# Mutating a nanobody against a CarD family transcriptional regulator

The surface covered by this nanobody (VHH) lies on a CarD family transcriptional regulator from Eubacteriales. It is mostly helical, with hydrophobic side chains set among charged and polar ones. All structures and changes in binding described here were computed, and none was checked by experiment.

Target sequence: MFQKGDFVVYGTVGVCRVEDITTLDMEGVSRDKLYYMLHPWYKENSTVYTPVDNEKAVIRSVLDRETALNLIEEIPALECFETDNDKQREEEYKKALKSCQCREWVRLIKTSYLRAMDRIAQGKKTTMVDDKYFKKAEEELYDELSVSLGIPVDRVKEYIQDRIEGKLIK

Starting nanobody: QVQLQESGGGLVQAGGSLRLSCAGSGRLDIYFAVAWFRQAPGKEREFVSSINWGNGRTVYRDSVKGRFTIARDNAANAVYLQMNSLKPEDTAVYYCAALGIFTRRFYWGQGTQVTVSS

Predicted starting complex, target first:
Amino acid sequence: MFQKGDFVVYGTVGVCRVEDITTLDMEGVSRDKLYYMLHPWYKENSTVYTPVDNEKAVIRSVLDRETALNLIEEIPALECFETDNDKQREEEYKKALKSCQCREWVRLIKTSYLRAMDRIAQGKKTTMVDDKYFKKAEEELYDELSVSLGIPVDRVKEYIQDRIEGKLIK
Amino acid sequence: QVQLQESGGGLVQAGGSLRLSCAGSGRLDIYFAVAWFRQAPGKEREFVSSINWGNGRTVYRDSVKGRFTIARDNAANAVYLQMNSLKPEDTAVYYCAALGIFTRRFYWGQGTQVTVSS
Repeated sequence: MFQKGDFVVYGTVGVCRVEDITTLDMEGVSRDKLYYMLHPWYKENSTVYTPVDNEKAVIRSVLDRETALNLIEEIPALECFETDNDKQREEEYKKALKSCQCREWVRLIKTSYLRAMDRIAQGKKTTMVDDKYFKKAEEELYDELSVSLGIPVDRVKEYIQDRIEGKLIK
Repeated sequence: QVQLQESGGGLVQAGGSLRLSCAGSGRLDIYFAVAWFRQAPGKEREFVSSINWGNGRTVYRDSVKGRFTIARDNAANAVYLQMNSLKPEDTAVYYCAALGIFTRRFYWGQGTQVTVSS
């Protein structure tokens, strides 16, 4: 059970802070049912409510610093998705985003990047599908790692690369 | 960041072969890919071939498919470009480049001259 002040990843909404655990005064809702009141951390101010006991929700804690650093060191070894066609690839991208797993987001990023390189080499434009999912996966990954590492979101990309390259960073 | 050194360039007659090498001062396996580019006098630098370090997947410019082969050697920390059936239009300075995973920045070598005579 999460507590007030915790950072979580909530489905495809992304990084949220738990602002409260409360009941709702709404028609058709039990007055005894508890909800997390979630504030999307990097998005415009909007509130999301989800039941505390919602077994269908994908919700987890943001990675701690040690786990985030271990993930970063693992990035070069993570494999791209193996897909046979455009439809299968988009399904893998959707699955990766919905998994709420940083490792799967990295695999999506690497797969879409490999495809972009291949298409540019052939004189083609990148696809809308690859661009869409790439952008979303980067956003989710950088938002989470910003919280995990305690650094500004716009510094996360450089930090990842520096760490992979073995540069001394604090 | 890695420092790259190309070698193996030179003068060759049309129909001949050359093997270019790209050696890294640091580990190449931490980069997404290593690529070869080339630049002829008065032209823009153009992509030739790349290899993804992790899974070995290769990409070729259409004009070199079937003639050029890119390969990696983890033990030597190097990438090679075998160029067969060379044509005068292949004359250029050939550059090796390592591609950062998340910065998407190329880290360039110094280049090696390839000259194909008629």

Numbering runs sequentially along each chain and follows no antibody scheme. In the starting model, the binder's CDR1 lay against target K110, Y113, L114, I164 and E165, while CDR2 reached target L114 and D118. CDR3 spanned a broad patch that included target I75, Y113, M117, F134, Y142, I160 and Q161. Each round mutated the baseline, the best design up to that point, and was compared with it.

## Round 1: D29F, L99K and F102G

This combination was predicted to be strongly deleterious, and the baseline stood. No reliable pose emerged. Before mutation, D29 in CDR1 had only grazed target P76. In CDR3, L99 had rested on target Y113 and M117, and F102 on target I75, I109, L141, Y142 and I160. Adding a charge at one hydrophobic contact and deleting the ring at another could each be costly, but their effects were not separated.

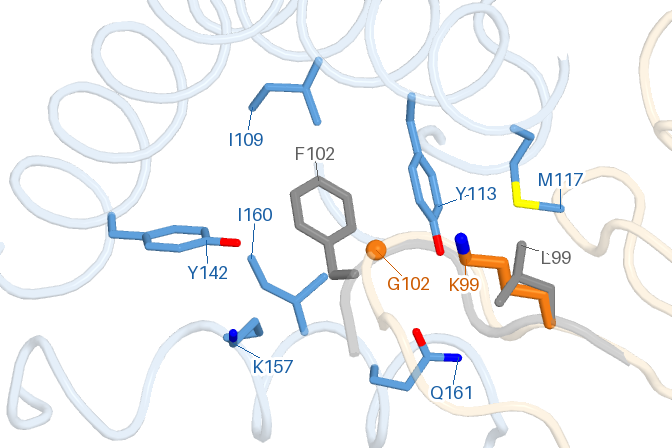
F102G and L99K laid onto the earlier pose near target Y113, M117, Y142 and I160, with old side chains in gray, new ones in orange and target residues in blue. These views use one predicted model apiece and draw its polar contacts as dashes; some don't hold up in repeat predictions, and the text doesn't count them.

## Round 2: L99W

The mutation was predicted to be neutral and was not kept. Leucine had contacted target Y113 and M117. Tryptophan packed against Y113 and hydrogen-bonded to it, while binder F106 took up contact with M117. This CDR3 position apparently had room for a large ring, though the extra hydrogen bond brought no net benefit.

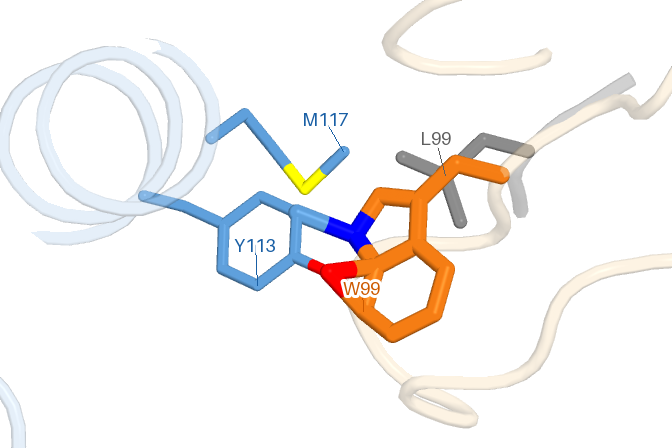
L99W with target Y113 and M117.

## Round 3: F102I

The nanobody was predicted to bind better with F102I, which entered the baseline. Phenylalanine had reached a wide hydrophobic cluster around target I75 and Y142. Isoleucine packed against target K157 and I160, and its backbone hydrogen bond went to target Y113 instead of Q161.

Binder F47 gained contact with target M117, and binder I101 with target K110. However, I101 lost its backbone bond to target Q161, and binder Y31 stopped packing on target E165. The smaller, branched side chain may have let CDR3 settle more comfortably, although this mixed exchange offers no clear explanation.

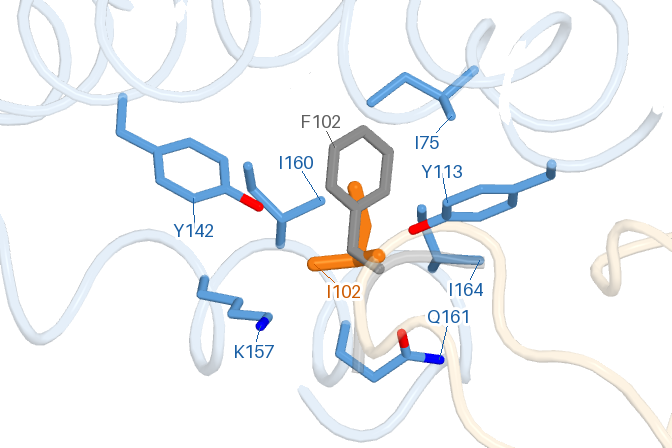
F102I among target I75, Y113, Y142, K157, I160, Q161 and I164.

## Round 4: I30V

No change in affinity was expected from I30V, so isoleucine stayed. Both residues at this CDR1 position packed against target I164 and E165, suggesting that the extra carbon of isoleucine contributed little. Binder Y31 regained its packing on E165, and contact with target K157 passed from binder I102 to T103.

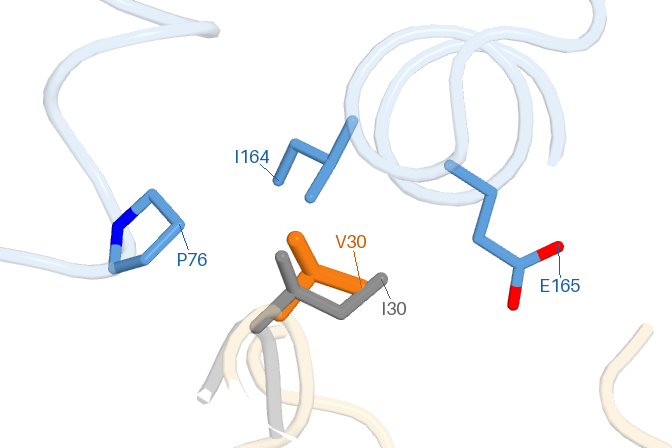
I30V beside target P76, I164 and E165.

## Round 5: S50E, T103L and R104I

These mutations produced a large predicted loss and were discarded. The variant could not be placed with confidence. In the baseline, S50 in CDR2 had brushed target M117. In CDR3, T103 had leaned on target Q161, while R104 lay against target Y113 and F134, with a backbone hydrogen bond to Y113. Isoleucine lacks arginine's reach across aromatic rings, and glutamate might be repelled by target D118, but any of the three mutations could have been responsible.

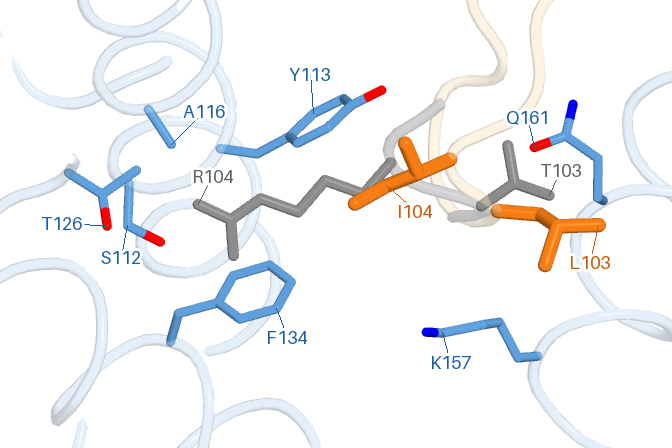
R104I and T103L with target residues including Y113, F134, K157 and Q161.

## Round 6: I30W, G100F and I102Q

The variant was predicted to bind worse and was set aside. It adopted a different pose, in which W30 lost isoleucine's contacts with target I164 and E165. Q102 likewise made no lasting contact, where isoleucine had engaged target Y113, K157 and I160. At CDR3 position 100, a glancing contact with target Y113 became one with target M117. Added bulk, or a polar amide at a hydrophobic site, may have displaced the binder.

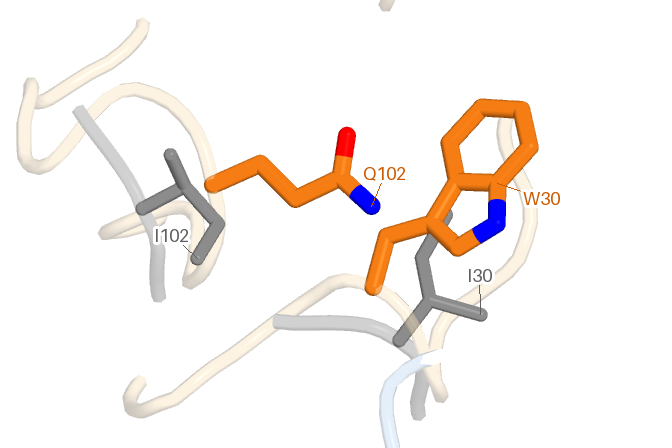
I102Q and I30W, with the old binder laid onto the new pose and no target residue near enough to draw.

## Round 7: F32L, G54V and L99F

Together these gave a predicted gain, and all three were carried forward. In CDR1, L32 kept phenylalanine's contacts with target K110, Y113 and L114 but not C80. In CDR2, V54 lightly touched target P76, A77, E79 and K110, where glycine had made no steady contact. F99 covered target Y113 and M117, as leucine had.

Elsewhere, binder A33 reached target M117, and binder I102 reached target I164. Binder Y31 lost a hydrogen bond to target E165, and binder F47 and R57 left target M117 and L114, respectively. Redistributing hydrophobic bulk may have improved the fit, but no single mutation can be credited.

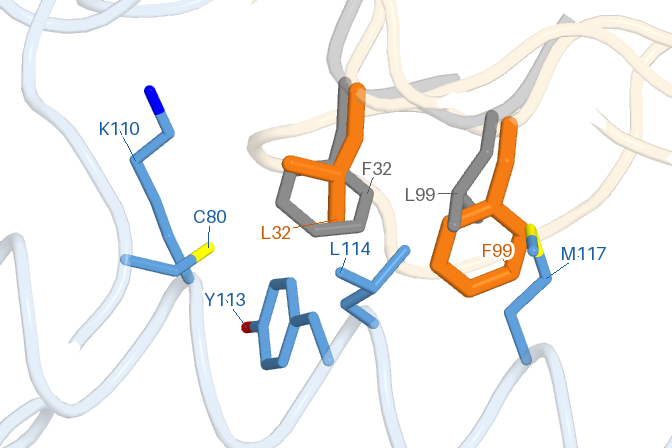
F32L and L99F against target C80, K110, Y113, L114 and M117.

## Round 8: R57E

This charge reversal in CDR2 was expected to reduce affinity, and arginine was retained. R57 had only skimmed target E82, and glutamate found no stable partner. So little direct contact was lost that electrostatics seems the likelier cause. The acidic target residues E82 and D118 would favor a positive neighbor over a negative one.

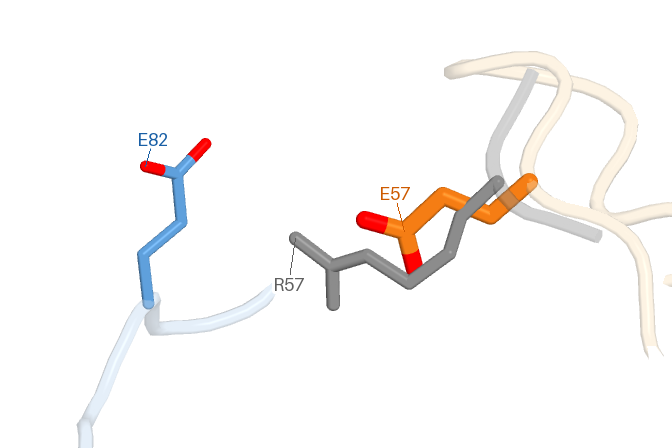
R57E near target E82.

## Round 9: G100A

G100A was predicted to be beneficial and joined the baseline. Glycine had hardly touched target Y113, whereas alanine packed against target Q161. Binder I102 gained contacts with target I75 and Y142, plus a backbone hydrogen bond to Q161, while leaving target I164. Binder A33 and F99 lost contact with target M117 and Y113, respectively. Alanine allows fewer backbone conformations than glycine, so its methyl group may have both filled a gap and steadied CDR3.

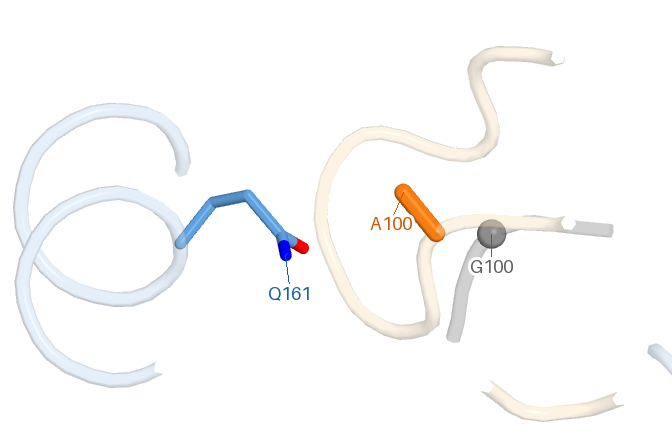
G100A next to target Q161.

## Round 10: L32Y, A33L and N52V

A predicted loss followed, and none of the three was kept. Y32 hydrogen-bonded to the backbone of target K110 and packed on K110 and Y113, but lost leucine's contact with target L114. L33 reached target M117, which alanine had not. In CDR2, V52 contacted target L114, as asparagine had.

Although binder F47, R57 and F99 also gained contacts, binder I30 left target P76, and binder I101 left target I75 and P76. The bulkier CDR1 may have tilted the nanobody away from that patch.

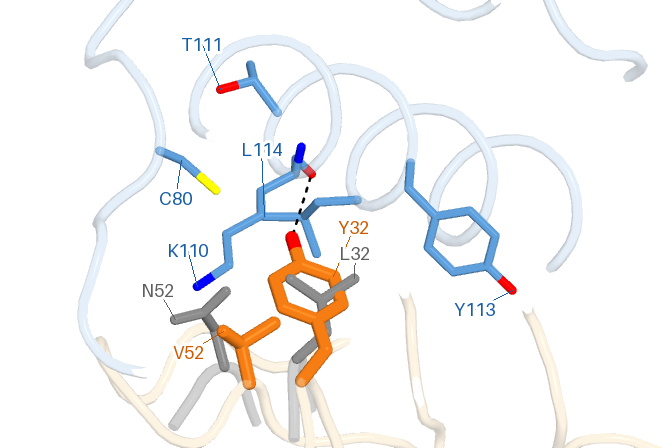
L32Y and N52V with target C80, K110, T111, Y113 and L114.

## Round 11: Y31L, A33Q and S50M

Affinity was expected to fall sharply with this set, leaving the baseline unchanged. No dependable pose was found. Binder Y31 and S50 had made only faint contact with target E165 and D118, respectively, and A33 had no steady partner, so lost contacts explain little. Longer side chains at 33 and 50 might have crowded the interface or disturbed the nanobody itself.

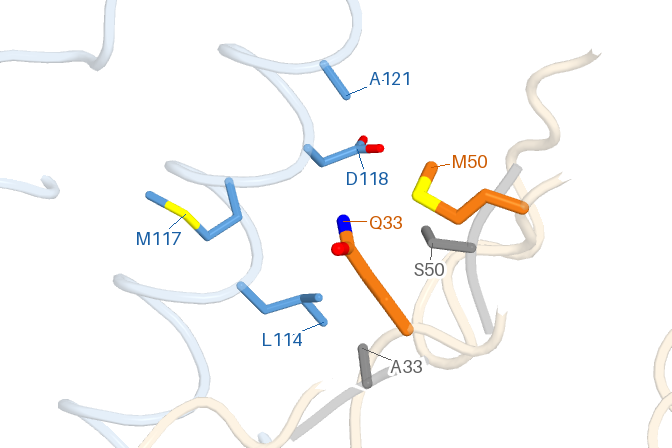
A33Q and S50M with target L114, M117, D118 and A121.

## Round 12: V59T

The predicted effect was neutral, and valine remained. This CDR2 residue had just brushed target D118 and Q122. Threonine, similar in shape but carrying a hydroxyl, packed against D118 and hydrogen-bonded to it. Such a bond may simply replace bonds that both groups would otherwise make with water.

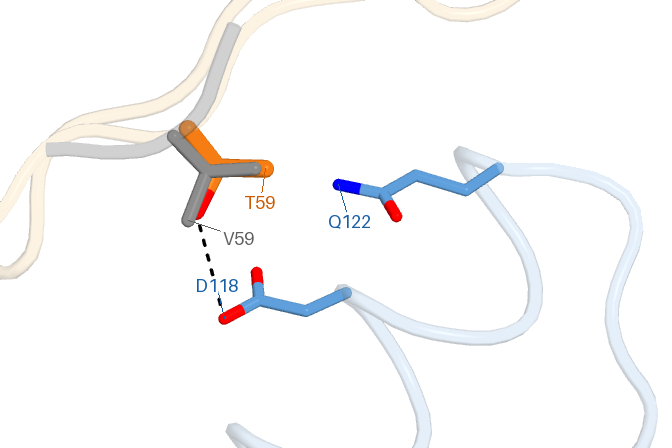
V59T beside target D118 and Q122.

## Round 13: I102L

Swapping isoleucine for its isomer was predicted to be deleterious, so I102 stayed. Isoleucine had contacted target I75, Y142, K157, I160 and Q161. Leucine kept only the packing on I160 and the backbone bond to Q161. Binder T103 lost its own backbone bond to Q161 while gaining contact with K157, and binder A33 reached target M117. Because the isomers are similar in size and hydrophobicity, the site probably favored isoleucine's branching close to the backbone.

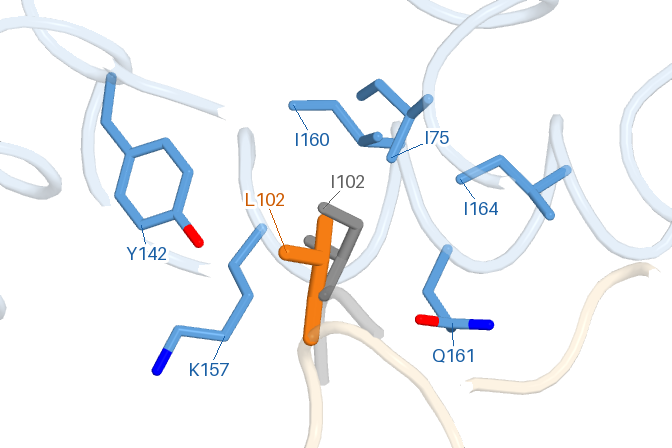
I102L among target I75, Y142, K157, I160, Q161 and I164.

## Round 14: L32K, S50A and R104S

This variant was predicted to bind far worse and was dropped. Its position on the target was uncertain. Lysine put a positive charge where L32 had nestled against target K110, Y113 and L114. Serine removed the long side chain that R104 had laid against target Y113 and F134. Either seems a likelier cause than S50A, since binder S50 had scarcely met target D118, but none was tested alone.

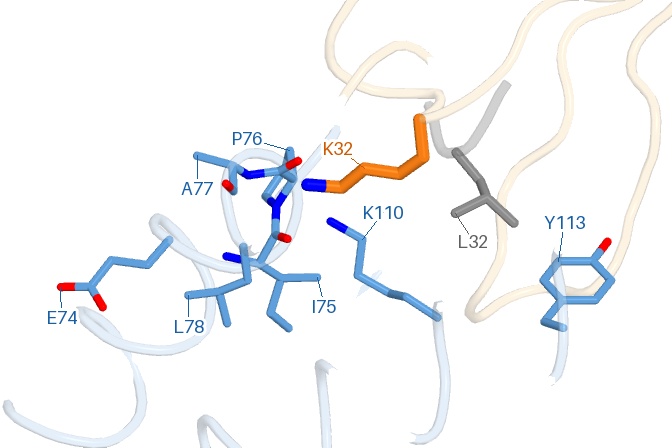
L32K laid onto the earlier pose, near target residues including I75, P76, K110 and Y113.

## Round 15: F106T

F106T was expected to enhance affinity and became part of the baseline. Phenylalanine at this CDR3 position had packed against target M117, while threonine made no lasting target contact. The contacts therefore do not explain the gain. Removing the ring may have eased crowding within the loop.

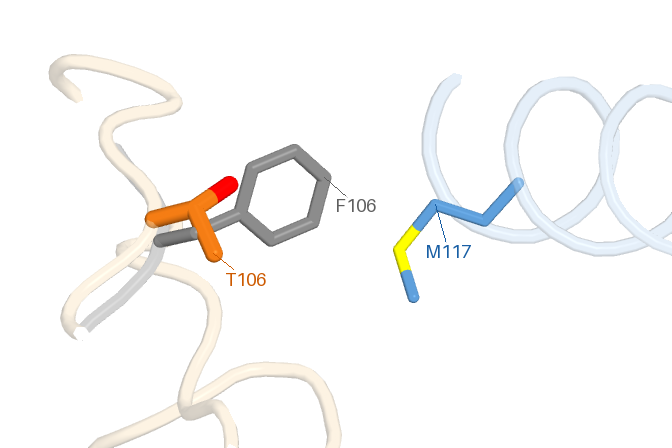
F106T with target M117.

## Round 16: A100G

Restoring glycine led to a large predicted loss, and alanine was retained. Alanine's packing on target Q161 gave way to faint contacts with Y113 and Q161. Binder I102 stopped packing on Q161, binder T103 lost its backbone bond to it, and binder V54 left target A77. A salt bridge from binder R57 to target D118 and packing of binder V59 on D118 did not compensate. As in round 9, the methyl group appeared to help seat CDR3 against target Q161.

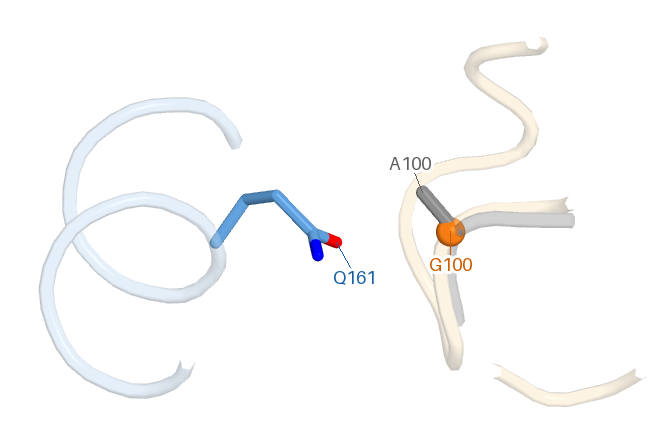
A100G next to target Q161.

## The resulting design

The best design was the one from round 15, carrying F32L, G54V, L99F, G100A, F102I and F106T. It was predicted to bind far better than the starting nanobody, with a confidently modelled interface.

Final nanobody: QVQLQESGGGLVQAGGSLRLSCAGSGRLDIYLAVAWFRQAPGKEREFVSSINWVNGRTVYRDSVKGRFTIARDNAANAVYLQMNSLKPEDTAVYYCAAFAIITRRTYWGQGTQVTVSS

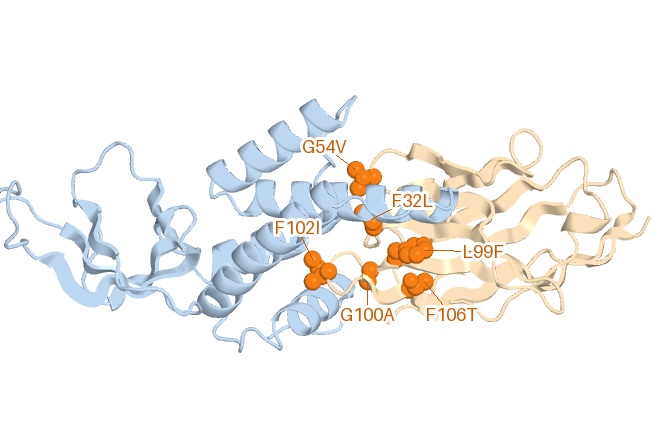
The whole final complex, with the target in pale blue, the binder in pale orange and side chains that differ from the start as orange spheres.

## What this target wants from a binder

The predictions favor a closely fitted CDR3, with alanine rather than glycine at 100 and isoleucine rather than phenylalanine or leucine at 102. In the final model, binder I102 packed among target I75, Y142, K157 and I160, and the backbones of binder I102 and T103 hydrogen-bonded to target Q161. At binder position 106, threonine was favored over phenylalanine.

Around this core, the models favor hydrophobic side chains: binder I101 on target I75, P76 and K110; L32 on target K110, Y113 and L114; F99 on target M117; and isoleucine or valine at 30 on target I164. Binder R104 lay across target Y113 and F134. At the acidic edge, binder R105 formed a salt bridge with target E158, and binder Y31 and Y107 hydrogen-bonded to target E165, though these bonds were not tested individually.

The predictions argue against glutamate at binder position 57. More tentatively, since these mutations came only in combinations, they disfavor lysine at 32 or 99, glycine or glutamine at 102, shorter side chains at 104, and added bulk at 33 or 50. New hydrogen bonds at 59 and 99 brought no predicted gain, so the models favor attending to side-chain shape and loop fit first.